Mutational analysis of a nanobody against dihydroneopterin aldolase

The target was bacterial dihydroneopterin aldolase: MKIFFEGLELETIIGLWDWERKEKRIILCDCIVEFDYQKSDAIEDTINYADLATSFRKIAQDQSYYLLERLLEDLKTFMHENIPQLLAYQIKLTKIDVLEHAKCCGVEDTWSKSNKHSI

The starting nanobody was: QVQLVESGGGSVQAGGSLRLSCAASGSTYIVANMGWYRQAPGKQRELVAAIPLFGGTEYADFVKGRFTISRDNAKNTVYLQMNSLKPEDTAVYYCKAIFFRSGRGSTLYDYWGQGTQVTVSS

Computed backbone of the complex, before any changes:
């Protein structure tokens, strides 16, 4: 089973410059999560994407970051620690403060539960 | 500072019902898991029910469908509806919460409530 959200607004302090440290900015998050779905129509037997999105926003609001990669690592750690049925994810963070001649920039990572483990 | 505020304990006759509540407050951390444990005099503390943020609920075998755990994530509150209560359910009931905090080192932190007495008379 996959759930996803796109364009989730994360409000956080991000960057190295002194003026960047003074106010929060918007980072966009796209996330797809694959999990082992149990045979139930109960909300507690699936991953509620609203709860996941709320958790990501809290993580970003509670911390300040120098690097976008560090925020990404904190979101990845949350998924690994709190989603026992997790099989895979794809997550992208987009900074809308553009580079010259670019609309945006960001970081992206994927992870899947490997089946190439040594036996 | 994290606080767990328990309510709903008390005395009831066998066959009666009680609803326990536990609100987690005073923290910006994510409440990853919440649950109830109980301890009768001379016994070890034992799991009653747990409800993680993601995944299915857990119940001890002695619950046998009599108790229902639920959570309100907007209020960081867990509930235990206890029906068909028996004298052997008499115990101190403890709320437990596990918080997630990002950062270096440990990311999961356990916290216990003070406990609330449940007494079931025959």

Every structure and binding outcome below came from prediction, and none was measured.

The first mutant carried F54L in CDR2 (numbered sequentially along the chain), and predicted binding to the target dropped. Phe54 had rested against the target's Ile47, Asp51, Leu52, Phe78, Asn82 and Ile83, a largely hydrophobic patch. With leucine, the binder could not be placed reliably, which suggested that the smaller, branched side chain was a poor substitute for the ring.

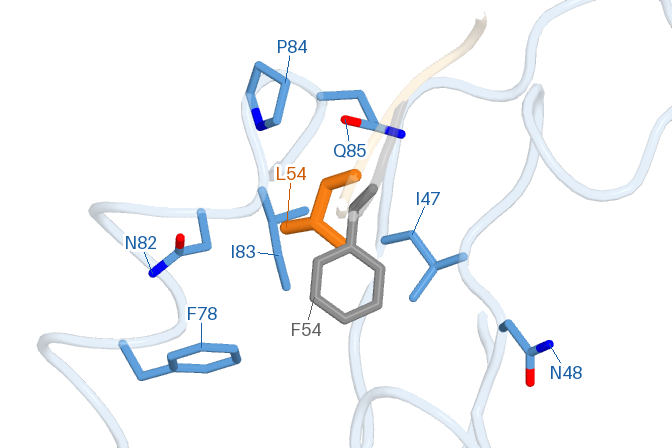
F54L overlaid on the earlier pose, with the old side chain gray, the new one orange, and target residues including Ile47, Phe78 and Ile83 blue. These views use one predicted model apiece and draw its polar contacts as dashes; the discussion ignores those that don't recur across predictions.

Swapping in I30V in CDR1 left modelled binding about the same. Valine, one carbon shorter, kept isoleucine's contacts with the target's Ser55, Lys58, Ile59 and Phe78, and binder Tyr29 gained a contact with target Asp62. The extra carbon appeared dispensable, but the starting sequence remained the working design.

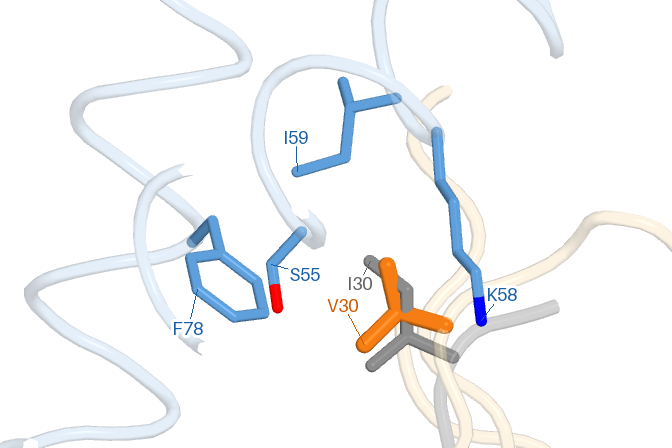
I30V with target residues Ser55, Lys58, Ile59 and Phe78.

Computationally, the binder carrying T28P bound less favorably than the working design. Thr28 in CDR1 had only grazed the target's Asp62, yet the mutant had no dependable pose. So slight a contact did not explain the loss, although proline may have restricted the loop's backbone.

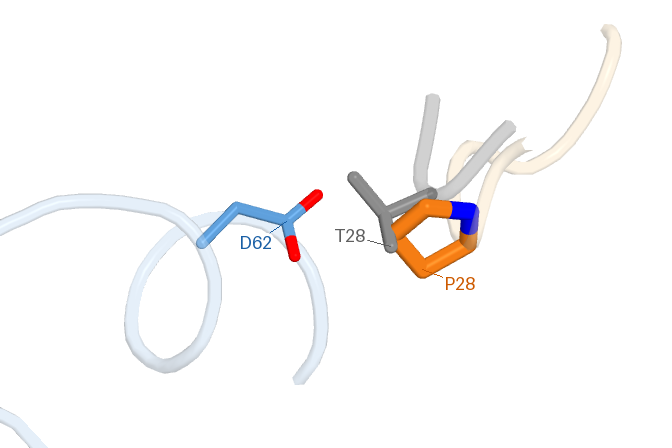
T28P overlaid on the earlier pose, with target residue Asp62.

F100W was tried in CDR3, and predicted binding rose. Phe100 had lain against the target's Ile59, Thr77, Phe78 and Glu81. Tryptophan kept the packing on Ile59, Thr77 and Phe78, reached Asn82 and hydrogen-bonded to Glu81. Its larger ring and NH donor probably suited a hydrophobic surface bordered by a carboxylate. This mutant became the working design.

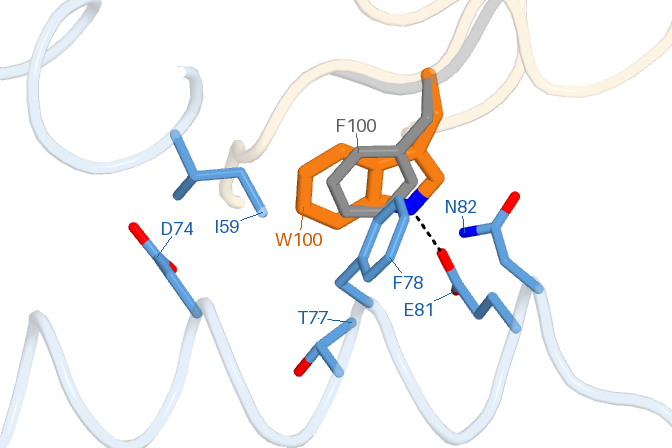
F100W with target residues including Ile59, Thr77, Phe78 and Glu81.

Introducing W100Y made the nanobody a far weaker binder in the prediction. Tryptophan's packing and its bond to target Glu81 gave way to an uncertain placement. Tyrosine is also aromatic and can donate a hydrogen bond, so the size and geometry of the indole seemed to matter.

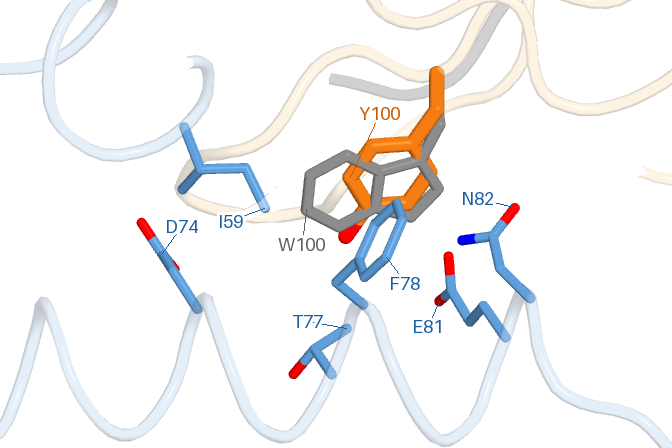
W100Y with target residues including Ile59, Phe78 and Glu81.

The double mutant Y29D/F54I compared unfavorably with the working design in computed binding. Binder Tyr29 had brushed the target's Lys58 and Asp62, whereas aspartate made no lasting contact. Binder Ile54 retained part of phenylalanine's patch but lost target Ile47 and Asn82. The pose shifted, bringing binder Thr28, Ala32 and Pro52 to target Lys58, Asn82 and Pro84, respectively, and breaking the hydrogen bonds from binder Ser102 and Thr107 to target Asp74 and Glu81. The loss could not be assigned to either mutation alone.

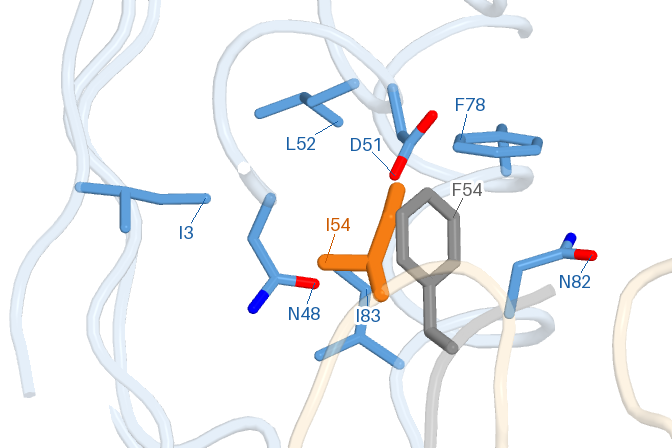
F54I with target residues including Asp51, Leu52, Phe78 and Ile83.

With F54M, predicted binding fell sharply. No credible arrangement replaced the packing of Phe54 around the target's Leu52, Phe78 and Ile83. Methionine is nonpolar but flexible, which implied that hydrophobicity was not enough and that this patch preferred a rigid, flat ring.

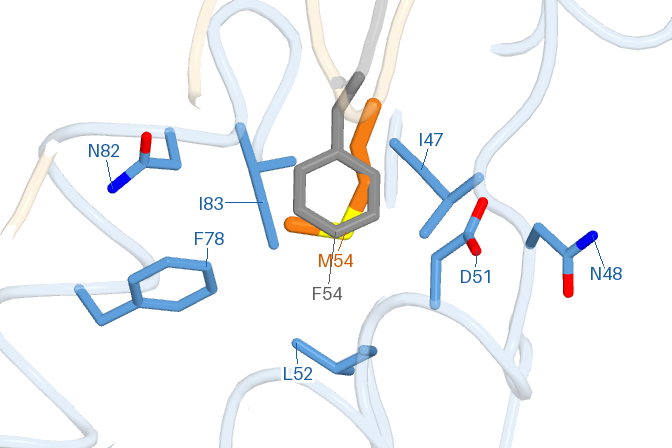
F54M with target residues including Ile47, Leu52, Phe78 and Ile83.

Swapping in S102G in CDR3 gave a stronger predicted binder. Serine had touched and hydrogen-bonded to the target's Asp74, whereas glycine bonded through its backbone to target Gln63. The backbone of binder Gly103 took over the bond to Asp74, and binder Arg101 formed a salt bridge with target Asp62. Glycine's flexibility plausibly let the loop settle along these polar residues. The mutation was carried forward.

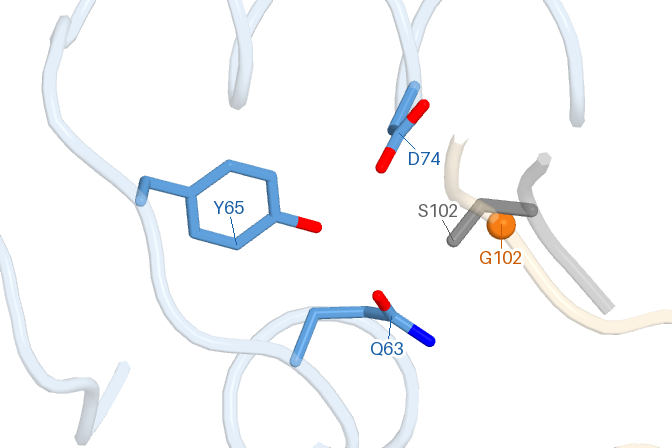
S102G with target residues Gln63, Tyr65 and Asp74.

Computationally, the binder carrying T28G/G55Q bound less well than the working design. Binder position 28 still only skimmed target Asp62. In CDR2, Gly55 had made marginal contact, while glutamine packed against the target's Ile47 and Gln85 and bonded to the backbones of Asp45 and Gln85. Binder Gly56 also gained a backbone bond to target Glu44. However, binder Leu53, Arg101 and Gly102 lost their respective contacts with target Asp51, Asp62 and Gln63. These losses may have outweighed the gains, though neither mutation was tested separately.

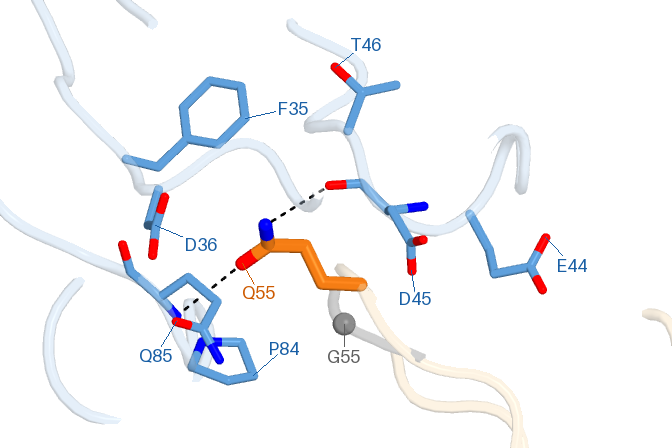
G55Q with target residues including Glu44, Asp45 and Gln85.

F54W was tried next, and modelled binding dropped steeply. Phenylalanine had fitted among the target's Ile47, Leu52, Phe78 and Ile83, but tryptophan left the binder's position unresolved. Aromatic character was thus insufficient, and the indole was probably too bulky for this patch.

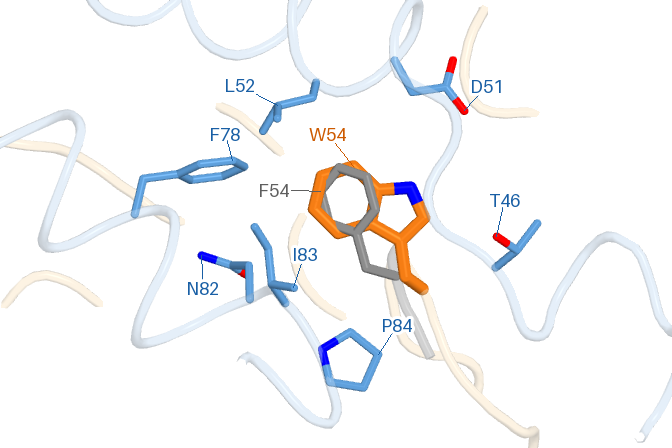
F54W with target residues including Leu52, Phe78 and Ile83.

Introducing W100G left the nanobody a much weaker predicted binder. Glycine removed the side chain that had covered the target's Ile59, Thr77 and Phe78 and bonded to Glu81. No reliable complex emerged, consistent with tryptophan anchoring CDR3.

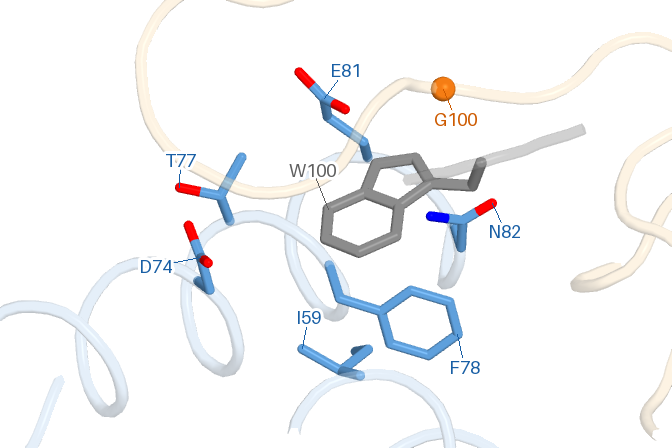
W100G overlaid on the earlier pose, with target residues including Ile59, Phe78 and Glu81.

In the computation, the R101H mutant bound far less favorably than the working design. Arg101 in CDR3 had paired with the target's Asp62, and with histidine the binder could not be positioned with confidence. Histidine is shorter and mostly uncharged at neutral pH, so it probably could not maintain the salt bridge.

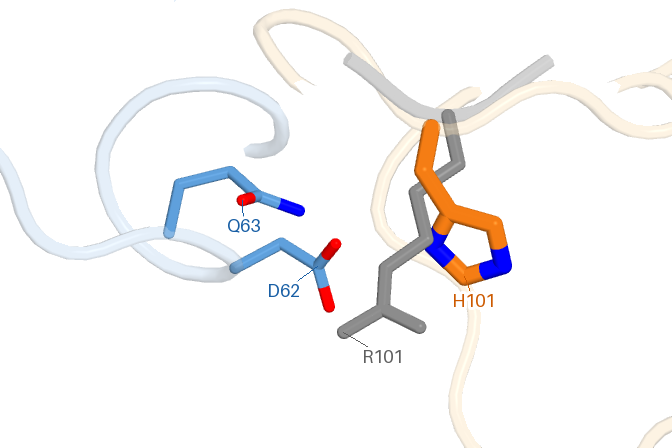
R101H overlaid on the earlier pose, with target residues Asp62 and Gln63.

Y29S/I30V was tried in CDR1, and predicted binding increased. Tyr29 had held no stable contact in the working design, whereas serine hydrogen-bonded to the target's Asp62. Binder Val30 preserved the packing against target Ser55, Lys58, Ile59 and Phe78. Because I30V alone had been neutral, Y29S was the likelier source of the gain, although that comparison used an earlier background. Both mutations were kept.

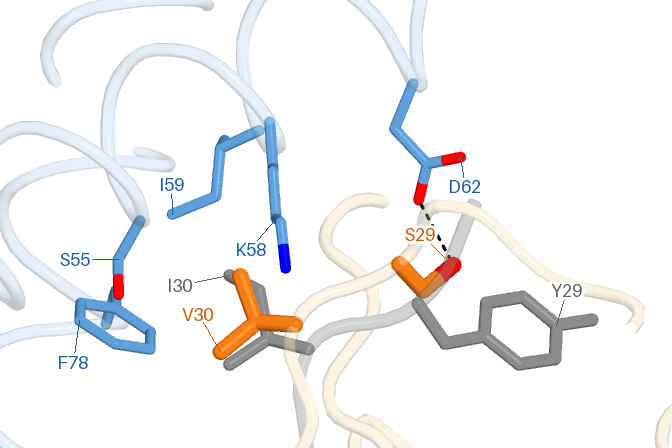
Y29S/I30V with target residues Ser55, Lys58, Ile59, Asp62 and Phe78.

Swapping in T107P in CDR3 produced a far weaker binder in the model. Neither threonine nor proline engaged the target consistently in this comparison, so the contacts did not explain the result. Proline may have distorted the loop that presented the binder's Trp100 and Arg101.

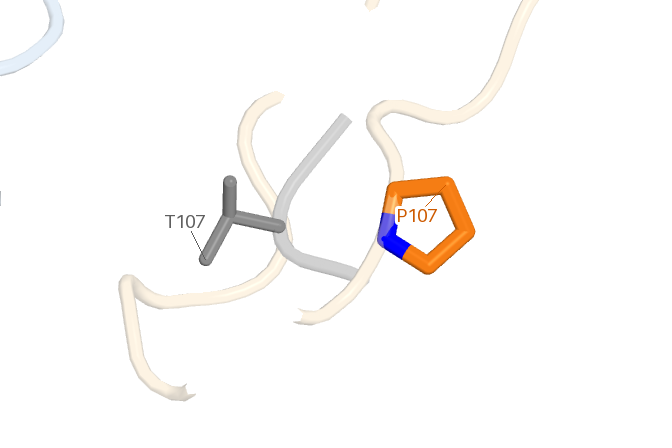
T107P with the earlier binder overlaid on the new pose and no target residue near enough to be drawn.

Computationally, the binder carrying A32V bound more favorably than the working design. Ala32 in CDR1 had scarcely reached the target's Asn82, while valine packed against both Asn82 and Phe78. Its added methyl groups likely filled space beside the target ring already contacted by binder Val30, Phe54 and Trp100. The mutation joined the working design.

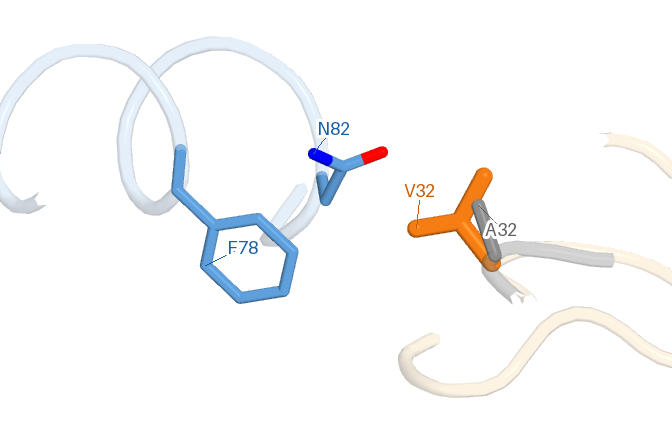
A32V with target residues Phe78 and Asn82.

With W100M, predicted binding fell by a large margin. Tryptophan had spanned the target's Ile59, Asp74, Thr77 and Phe78 and bonded to Glu81, whereas methionine yielded no trustworthy pose. It offered neither a broad ring nor a side-chain donor, which again pointed to a preference for the indole.

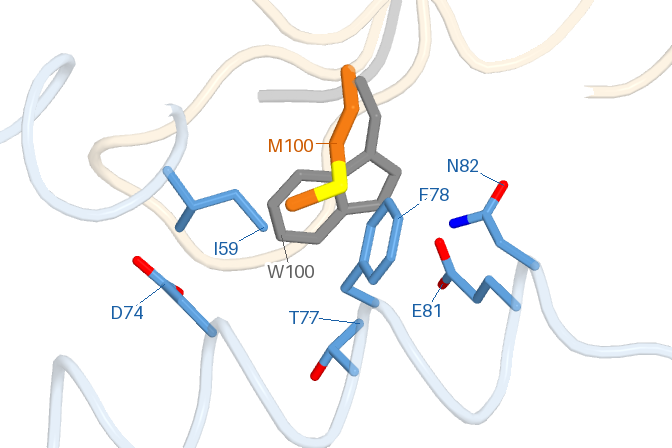
W100M with target residues including Ile59, Asp74, Phe78 and Glu81.

Introducing S29L left the nanobody an about equally good binder, as modelled. Leucine exchanged serine's hydrogen bond to the target's Asp62 for packing against the same residue, suggesting that either kind of contact could serve. The working design retained Ser29.

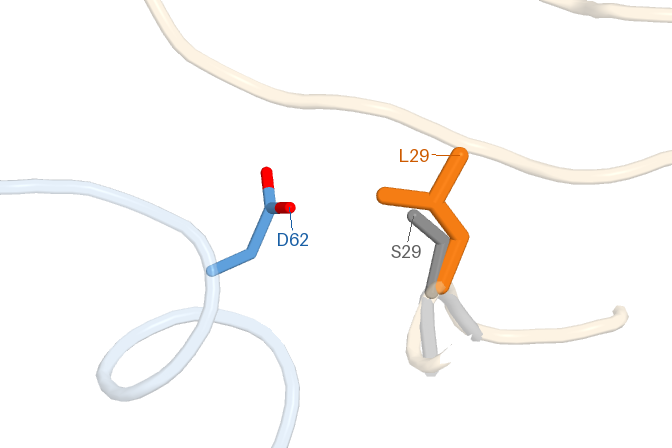
S29L with target residue Asp62.

The G56S mutant was computed to bind comparably to the working design. Gly56 in CDR2 had lightly touched the target's Asp45, and serine made only glancing contact with Glu44 and Asp45. The position appeared peripheral, and the mutation was not adopted.

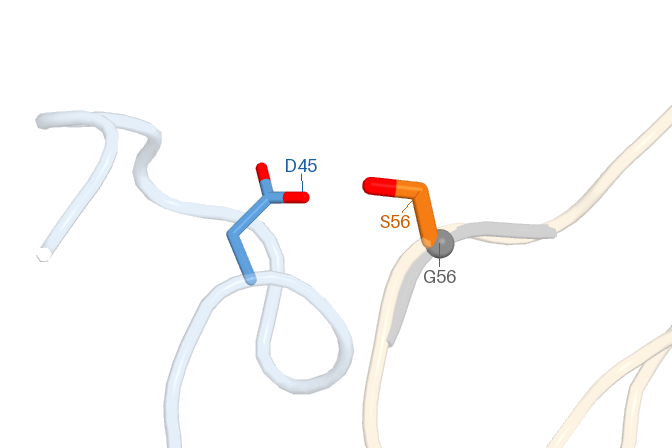
G56S with target residue Asp45.

The best design overall carried Y29S/I30V/A32V/F100W/S102G. It was predicted to bind far better than the starting nanobody, with moderate confidence in the modelled interface.

Its sequence was: QVQLVESGGGSVQAGGSLRLSCAASGSTSVVVNMGWYRQAPGKQRELVAAIPLFGGTEYADFVKGRFTISRDNAKNTVYLQMNSLKPEDTAVYYCKAIFWRGGRGSTLYDYWGQGTQVTVSS

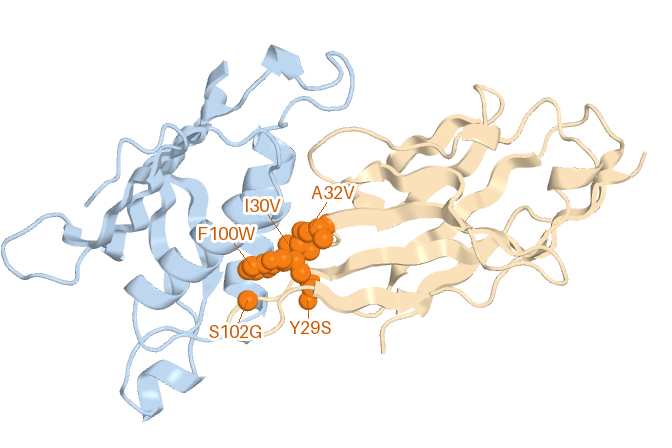
The final complex, with the target pale blue, the binder pale orange and the side chains that differ from the start shown as orange spheres.

Taken together, the predictions favored a binder that surrounded the target's Phe78 with closely fitted hydrophobic side chains. The apparent anchors were binder Phe54, on the patch containing target Ile47, Leu52 and Ile83, and binder Trp100, which covered target Ile59 and Thr77 and bonded to Glu81. Valine was preferred to alanine at binder position 32, and either valine or isoleucine served at position 30.

Around this core, the models favored polar contacts with a largely acidic rim. Binder position 101 did better with arginine, which could pair with target Asp62, and position 29 accepted serine or leucine against the same residue. Glycine at binder position 102 accompanied backbone bonds to target Gln63 and Asp74. In the final model, binder Leu53 and framework Asn73 also contacted target Asp51, though neither was varied, and binder Thr107 bonded to target Glu81.

The predictions argued against replacing the binder's Phe54 or Trp100, even with other aromatic or hydrophobic residues, and against histidine at position 101 or proline at positions 28 and 107. More tentatively, they disfavored adding contacts at the edge of CDR2 at the expense of those made by CDR3.